# An antibody Fv against a DUF736 protein

An arginine stood out on a strand near the target's N terminus, its long, charged side chain preceding a loop of small residues. The target was a DUF736 domain-containing protein from Pseudomonadota, and the binder was an antibody Fv.

Target sequence: MAQIGQFTRTATGYSGQLRSFGLDEQLVIIPAEPSDAKNAPDYRVYLDSEDGPEVGPAWKDASEHAGEFLSLKLDGPIFPFPIRARLFQSGDDPSSWGLHWKRPRKREDQE

Starting Fv: VH: EVQLQQSGGELAKPGASVKMSCKSSGYNATLHSMHWAKQAAGAGLEWIGYIYPDDGTTAYNAAFKGKATLAADKSSSTAYMAAAALTSEDSAVYYCARLHIIYQTYWGQGTTLTVSS VL: DVLMTQAPLTLPVSLGDQASISCRSSQALQYSNGNTALEWYLQKPGQSPALLIYKASNRFSGVPDRFSGSGSGTDFTLKISRVEAEDLGVYYCFQSFYIVATFGGGTKLEIK

The two are predicted to dock like this:
């Protein structure tokens, strides 16, 4: 996965920059309100600030090798295509978080 | 609804330690920062720090580094603030709060700590 | 850390007067889109702080419209158009825009 952004963990969520795919955008990642909906997001992602357009959901996730991270799905008019990315802590600095691009999977069912 | 319930008041001797709690309900407490503030009698509010229960990330006001320690237990939705080597200057009401940049901030009712002189 | 400076420290008023409280931050609290991460709280004696204004100018639910907030960047103002007895207490500005959040020193609104 390639790093496409850099974020800081803030008092109210995460804030940072997406710099890839012809984009240079400020994003904020804010915890979502509780919901009973199936697969409700843990976070919502906004352009610039919480007053900006919502550009996708995020979920808390984990893997054996990477530990805990956020999975993001970013989409909207400014994006050239839907972006799947993961947000990981950078090294041993708990406030520093790197956004990494997840290459799209090919369709498994190709009849 | 969001609710923050703090532990009862504490009376301590100088040099002792204290650990107070803040139990949350009505939201997913592991994903939100839990903030702590101190208010000594006749004084303003001082921000102590916050903790994110999900990964243990903390930030502290420099004035409280080495005095306060924040912790959280995800399974019980409870955040903790501990203070050691207590002096009379630590006597105060301590508040927990859930901040949310979009939605309202919720405050606990406060825990009064009295350190005898 | 961001220093939040309030003035005045004590504001004596008569009921029905207009009150104005200022807050100045040592660093800007403004997002690139112009929104501002500044809150105002009222703490009445023996109570927890209660949110009045968020994002510098938005009244929280249930807050009377005699309360108004304004300002951007580093300079902010809370106004009460006609002070009532229930408005008495200590007012704090608060920022959580930066990693280390900070309160202002407080302004005590009291009856003259």
């Amino acid at each position: 996965m390639a790093q496409i952004g850099q974020f800081t963990r803030t008092a109210t969520g995460y804030s940072g920059q997406l710099r890839s795919f012809g984009l240079d955008e400020q994003l904020v990642i804010i915890p979502a309100e509780p919901s009973d909906a199936k697969n409700a997001p843990d976070y919502r992602v906004y352009l610039d600030s919480e007053d900006g357009p919502e550009v996708g959901p995020a979920w808390k996730d984990a893997s054996e090798h990477a530990g805990e991270f956020l999975s993001l799905k970013l989409d909207g008019p400014i994006f050239p295509f839907p972006i799947r990315a993961r947000l990981f802590q950078s090294g041993d600095d708990p406030s520093s978080w790197g956004l990494h691009w997840k290459r799209p999977r090919k369709r498994e069912d190709q009849e | 609804e969001v609710q923050l319930q703090q532990s009862g008041g504490e009376l301590a001797k100088p040099g002792a330690s204290v650990k107070m709690s803040c139990k949350s309900s009505g939201y997913n407490a592991t994903l939100h920062s839990m903030h702590w503030a101190k208010q000594a009698a006749g004084a303003g509010l001082e921000w102590i720090g916050y903790i994110y229960p999900d990964d243990g990330t903390t930030a502290y006001n420099a004035a409280f580094k080495g005095k306060a320690t924040l912790a959280a237990d995800k399974s019980s939705s409870t955040a903790y603030m501990a203070a050691a080597a207590l002096t009379s200057e630590d006597s105060a009401v301590y508040y927990c709060a859930r901040l949310h940049i979009i939605y309202q901030t919720y405050w606990g009712q406060g825990t009064t700590l009295t350190v005898s002189s | 850390d961001v220093l939040m400076t309030q003035a005045p420290l004590t504001l004596p008023v008569s009921l029905g007067d207009q009150a104005s409280i200022s807050c100045r931050s040592s660093q800007a609290l403004q997002y690139s889109n112009g929104n501002t991460a500044l809150e105002w709280y009222l703490q009445k004696p023996g109570q927890s702080p209660a949110l009045l204004i968020y994002k510098a100018s938005n009244r929280f639910s249930g807050v009377p419209d005699r309360f108004s907030g304004s300002g951007s960047g580093t300079d902010f103002t809370l106004k009460i158009s006609r002070v009532e007895a229930e408005d008495l207490g200590v007012y704090y500005c608060f920022q959580s825009f930066y990693i280390v959040a900070t309160f202002g020193g407080g302004t005590k609104l009291e009856i003259k």

Numbering runs sequentially along each chain, without an antibody scheme. Nothing was measured experimentally; structures and binding outcomes alike were computational predictions. Each design added swaps to the best one so far, called the working design.

## Heavy CDR-H2 and light CDR-L1

Design 1 made heavy D55→W + heavy T57→S + heavy I102→L + light N33→G in the starting Fv, which had no reliable pose from which to read contacts. With these swaps, the predicted verdict for binding was impairment. The pose remained uncertain, offering no structural explanation, and the swaps were dropped.

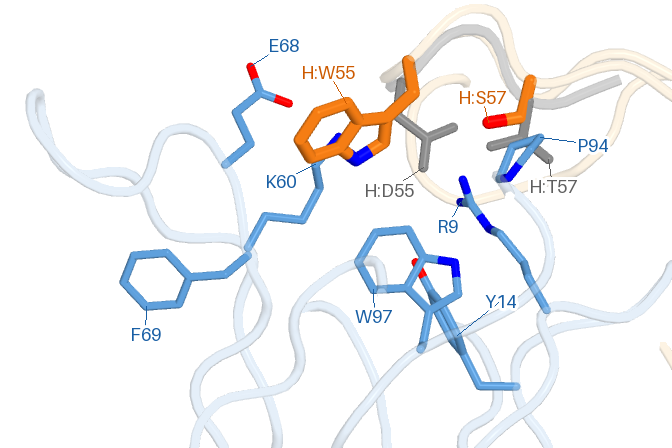
Heavy D55→W + heavy T57→S near target R9, K60 and P94, with old side chains gray, new ones orange and target residues blue. Each close-up shows one of several predicted models, with close polar atoms joined by dashes; only those that persist from model to model count as bonds in the text.

Design 2 made heavy D55→S alone, again with the old contacts unknown. This variant was predicted to engage the target far more strongly than the start, and became the working design. A defined pose emerged in which the serine only grazed target R9, too little to explain the gain. Removing a negative charge may have helped, since neighboring heavy D54 already lay near acidic target E68.

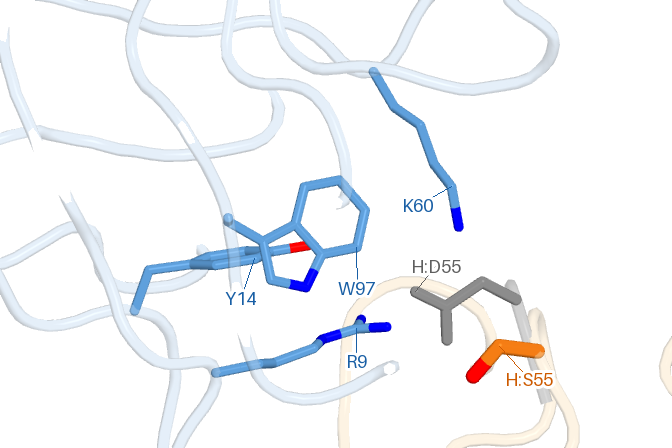
Heavy D55→S with target R9, Y14, K60 and W97.

Design 3 combined heavy Y50→M + heavy S55→Q + light N35→K + light Y98→F. Heavy Y50 had rested against target A11, light Y98 had brushed it, heavy S55 had grazed R9, and light N35 had hydrogen-bonded to target D51. Prediction placed it far below the working design. No dependable pose remained, so even a lysine introduced beside an aspartate apparently could not offset the disruption.

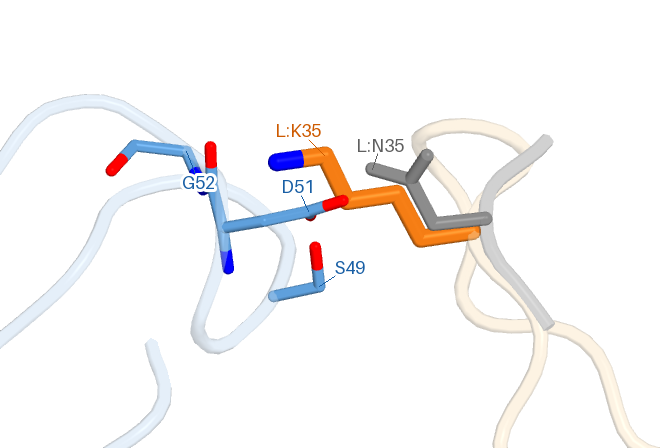
Light N35→K, overlaid on the earlier pose, near target S49 and D51.

Design 4 carried heavy Y27→R + heavy D54→P + heavy S55→G + light N33→D. Heavy D54 had formed salt bridges with target R9 and K60, heavy Y27 and S55 had skimmed target P34 and R9, and light N33 had hydrogen-bonded to target S49. The computed verdict was severe impairment. The pose became uncertain, plausibly because proline could not keep those bridges and, with glycine beside it, reshaped the loop.

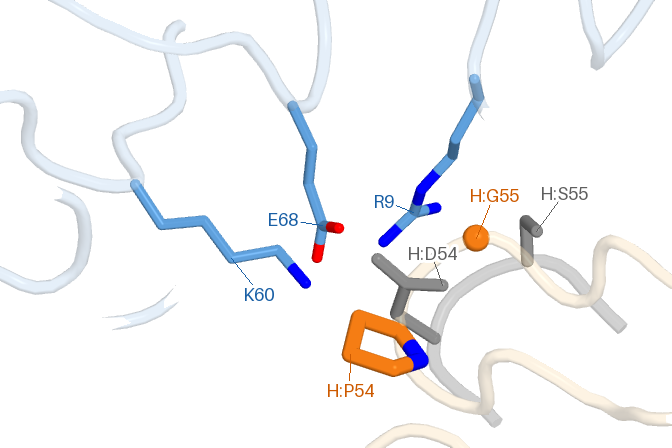
Heavy D54→P + heavy S55→G, overlaid on the earlier pose, near target R9, K60 and E68.

Design 5 made heavy G26→F + heavy Y52→L + heavy H100→M + light N35→Q. Heavy Y52 had lain against target R9 and hydrogen-bonded to the T10 and G13 backbone. Heavy G26 had grazed target P34, while heavy H100 and light N35 had bonded to the target's P31 backbone and D51, respectively. The variant was modelled as engaging far less strongly than the working design. It had no settled pose, perhaps because leucine and methionine could not replace the bonds to the backbone.

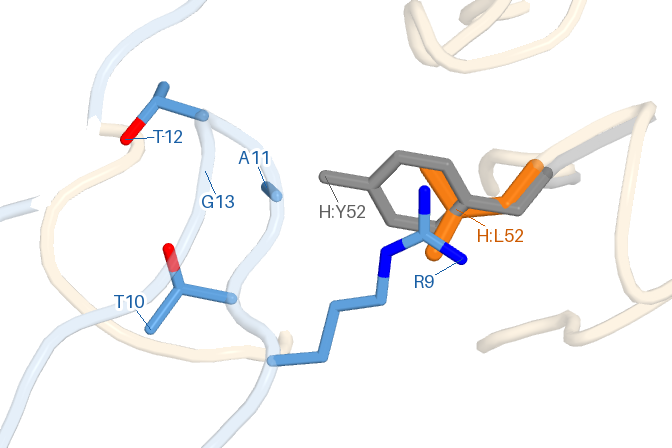
Heavy Y52→L, overlaid on the earlier pose, beside target R9 through G13.

## The heavy loops around target A11 and P31

Design 6 introduced heavy H32→Y + heavy I101→P + heavy Q104→K + light I99→D. Heavy H32 had contacted target P31, and heavy I101 had met target T12, I30 and E50. Light I99 had brushed target A11, and heavy Q104 had no regular partner. Prediction put it above the working design, and all four swaps were kept. Contacts changed little: light D99 also grazed target T10, and heavy I102 left target I30. They did not explain the gain.

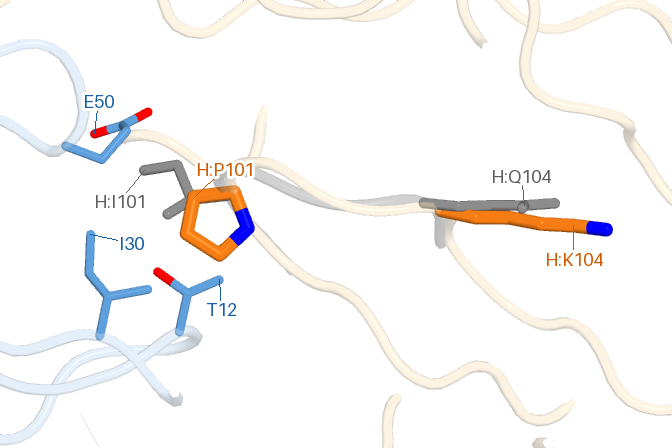
Heavy I101→P + heavy Q104→K with target T12, I30 and E50.

Design 7 made heavy Y52→F + heavy D54→A + heavy S55→L. On the target, the tyrosine had hydrogen-bonded to the T10, A11 and G13 backbone, the aspartate had bridged R9 and K60, and the serine had skimmed R9. With these swaps, binding was expected to suffer greatly. No reliable pose survived, probably reflecting loss of the hydroxyl, the carboxylate or both.

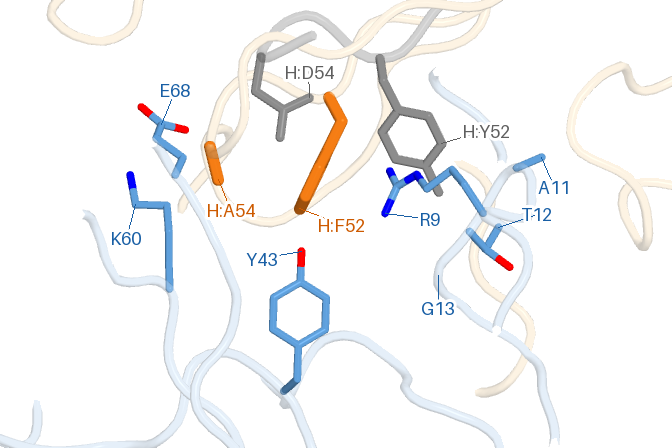
Heavy Y52→F + heavy D54→A near target R9, G13 and K60.

Design 8 combined heavy L31→M + heavy Y50→V + heavy T57→V + heavy L99→E. Heavy L31 had nestled among target P31, D42, Y43 and K60, while the others had touched target A11, P94 and, faintly, T12. The variant was predicted to engage far more weakly than the working design. Its placement was unresolved; lost packing or a poorly accommodated glutamate could have been responsible.

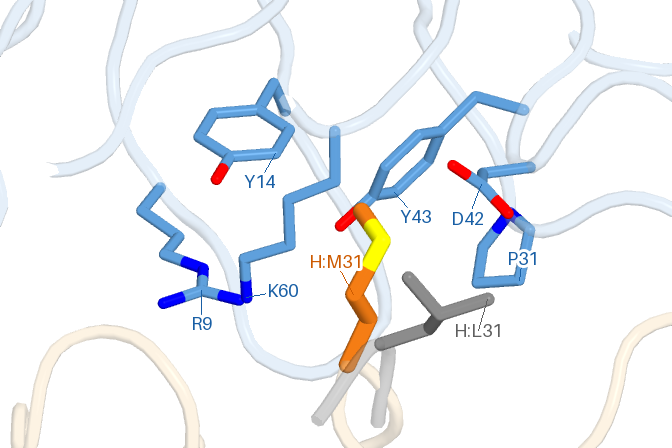
Heavy L31→M, overlaid on the earlier pose, among target P31, D42, Y43 and K60.

Design 9 carried heavy Y50→H + heavy Y52→K + light S32→G + light D99→N. Both tyrosines had held the target's loop around A11, which light D99 had brushed; light S32 had no lasting contact. Modelling ranked it far beneath the working design. The pose was indeterminate, possibly because lysine removed an aromatic ring and brought positive charge toward target R9.

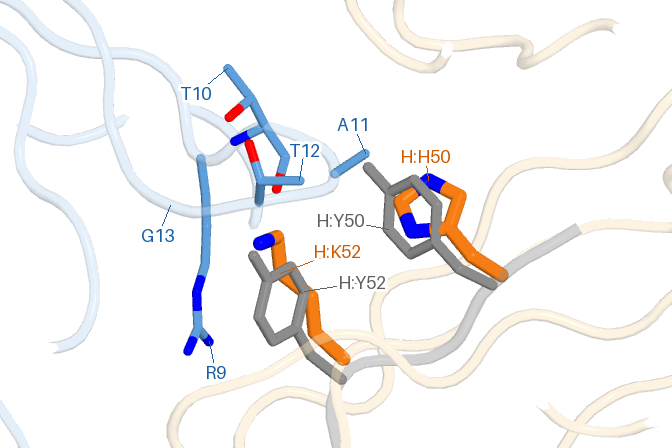
Heavy Y52→K + heavy Y50→H, overlaid on the earlier pose, beside target R9 through G13.

Design 10 made heavy Y32→I + heavy Y52→L + heavy T57→I + light Y31→F, at residues that had leaned on target P31, R9, P94 and S49, respectively. The predicted verdict was a large loss of binding. No clear pose formed. Every replacement of heavy Y52 had now fared this way, suggesting that its hydrogen bonds mattered, although it was never changed alone.

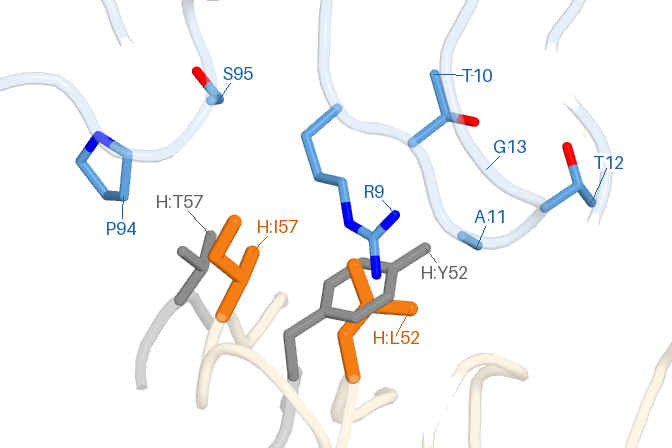
Heavy Y52→L + heavy T57→I with target R9 through G13, P94 and S95.

## Heavy CDR-H3, CDR-H1 and the target's acidic edge

Design 11 introduced heavy P101→Y + heavy Y103→A + light K55→V. On the target, the proline had fitted against T12, I30 and E50, the tyrosine had met E33, and the lysine had formed a salt bridge with D51. The variant's computed engagement was far weaker than the working design's. It lacked a trustworthy pose; crowding at heavy 101 and the missing bridge were both plausible causes.

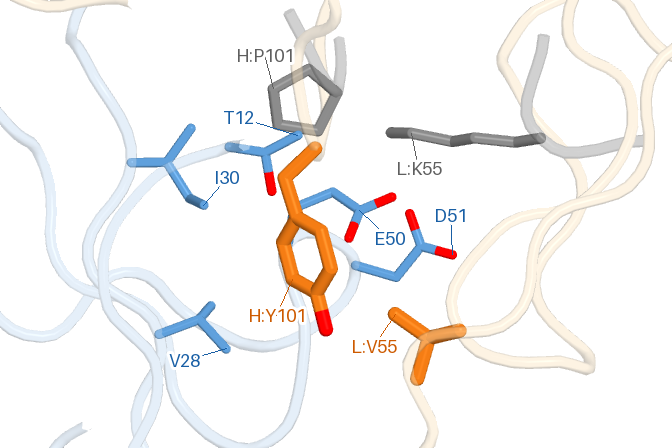
Heavy P101→Y + light K55→V near target T12, I30, E50 and D51.

Design 12 combined heavy L31→M + heavy Y50→D + light Y31→W + light D99→E. In that order, the old residues had contacted the target's patch around Y43, A11, S49 and, marginally, T10 and A11. Prediction set it far below the working design. Its pose was unresolved. Aspartate probably could not reproduce the tyrosine's packing, though the methionine shared with design 8 was also suspect.

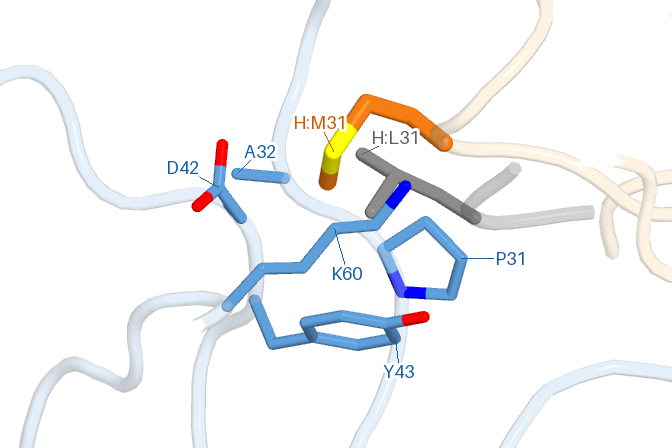
Heavy L31→M among target P31, D42, Y43 and K60.

Design 13 made heavy P53→A + heavy I102→R + light N33→D. The proline had no consistent contact, the isoleucine had touched target E50, and the asparagine had hydrogen-bonded to target S49. The predicted verdict was essentially no change, so the working design stayed. The arginine reached target I30 and Y46 and bonded to the E50 backbone, while heavy T57 bonded to the target's P94 backbone. Light D33 lost its hydrogen bond and sat near like-charged target D51, perhaps cancelling those gains.

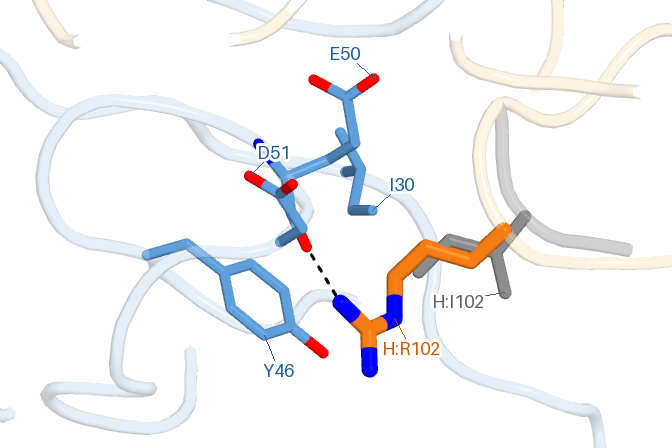
Heavy I102→R with target I30, Y46, E50 and D51.

Design 14 carried heavy T30→E + heavy L31→E + heavy S33→E + heavy I102→L. The heavy T30 backbone had hydrogen-bonded to target K60, and heavy S33 to the target's A11 backbone. Heavy L31 had occupied the patch around target Y43, and heavy I102 had met target E50. The variant was expected to bind far less strongly than the working design. It had no defined pose, possibly because three glutamates brought too much bulk and charge near target D42.

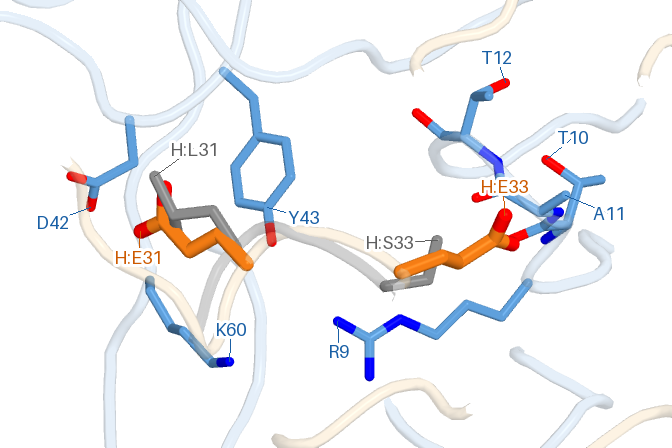
Heavy L31→E + heavy S33→E, overlaid on the earlier pose, near target A11, D42 and K60.

Design 15 introduced heavy H100→G + heavy I102→R + heavy T105→N + light V100→L. The histidine had hydrogen-bonded to the target's P31 backbone and the isoleucine had touched E50; the other two had no regular partners. Modelling placed it above the working design, and all four swaps were kept. The glycine made no lasting contact, nor did heavy N105 or light L100, but the arginine lay against target Y46 and hydrogen-bonded with E50.

Nearby, heavy P101 traded target E50 for P31, heavy Y103 left target E33 to bond with D51, and heavy K104 gained a salt bridge to target E33. Light N35 lost a bond to target S49. Glycine may have let the loop resettle, but no swap was isolated.

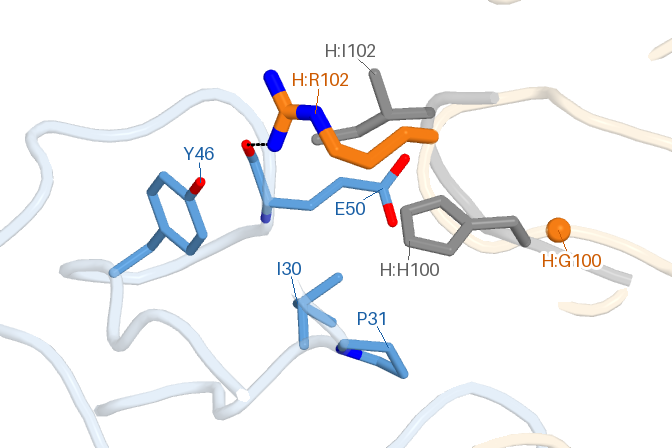
Heavy I102→R + heavy H100→G with target I30, P31, Y46 and E50.

Design 16 made heavy P53→A + light N33→D + light Y98→T. Only the asparagine had held a steady contact, a hydrogen bond to target S49. With these swaps, the predicted verdict was improvement, and they were kept. This time light D33 preserved that bond, although light Y31 lost its packing there. Heavy T57 gained contact with target R9 and a bond to the P94 backbone. That bond had also appeared in design 13, suggesting that the nearby alanine let CDR-H2 adjust.

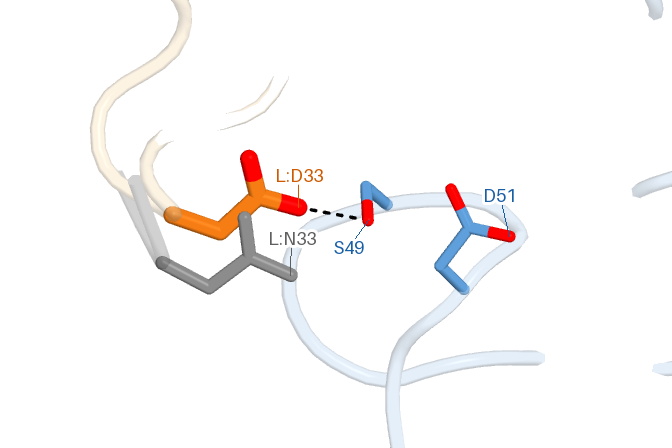
Light N33→D beside target S49 and D51.

## The whole interface

Design 16 was the overall best, with a confidently modelled interface and predicted binding far better than the start. It accumulated the swaps of designs 2, 6, 15 and 16.

Final Fv: VH: EVQLQQSGGELAKPGASVKMSCKSSGYNATLYSMHWAKQAAGAGLEWIGYIYADSGTTAYNAAFKGKATLAADKSSSTAYMAAAALTSEDSAVYYCARLGPRYKNYWGQGTTLTVSS VL: DVLMTQAPLTLPVSLGDQASISCRSSQALQYSDGNTALEWYLQKPGQSPALLIYKASNRFSGVPDRFSGSGSGTDFTLKISRVEAEDLGVYYCFQSFTDLATFGGGTKLEIK

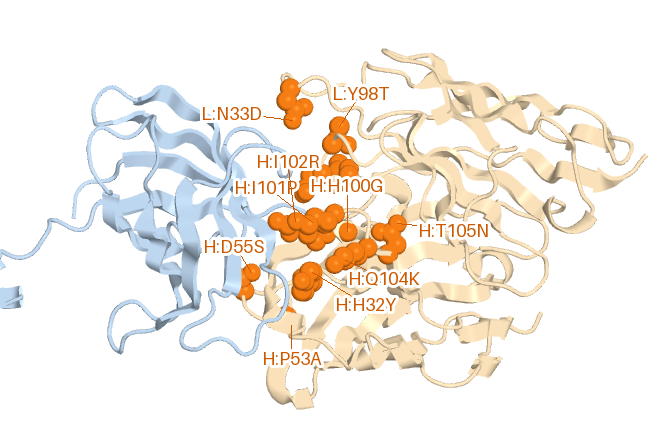
The final complex, with the target pale blue, the binder pale orange and side chains differing from the start as orange spheres.

The predictions favored hydroxyl groups facing the backbone of the target's T10–G13 loop, supplied by heavy S33, Y50 and Y52, with the tyrosine rings adding packing. Alongside, they favored acidic heavy D54 bridging target R9 and K60, and small, neutral heavy S55, which ultimately hydrogen-bonded to target R9. That serine was the only swap tested alone. Heavy T57 reached target P94 and S95, and framework residue heavy K74 paired with target E68.

Around target I30, P31 and Y43, the models favored nonpolar or aromatic packing from heavy L31, Y32 and P101. The acidic edge suited long, basic side chains: heavy R102 at target Y46 and E50, heavy K104 at target E33, and light K55 at target D51.

The predictions argued against aspartate at heavy 55. With the caution due to grouped swaps, they also disfavored replacing heavy L31, Y50, Y52 or D54, loading CDR-H1 with glutamates, and enlarging heavy 101 while stripping heavy Y103 and light K55.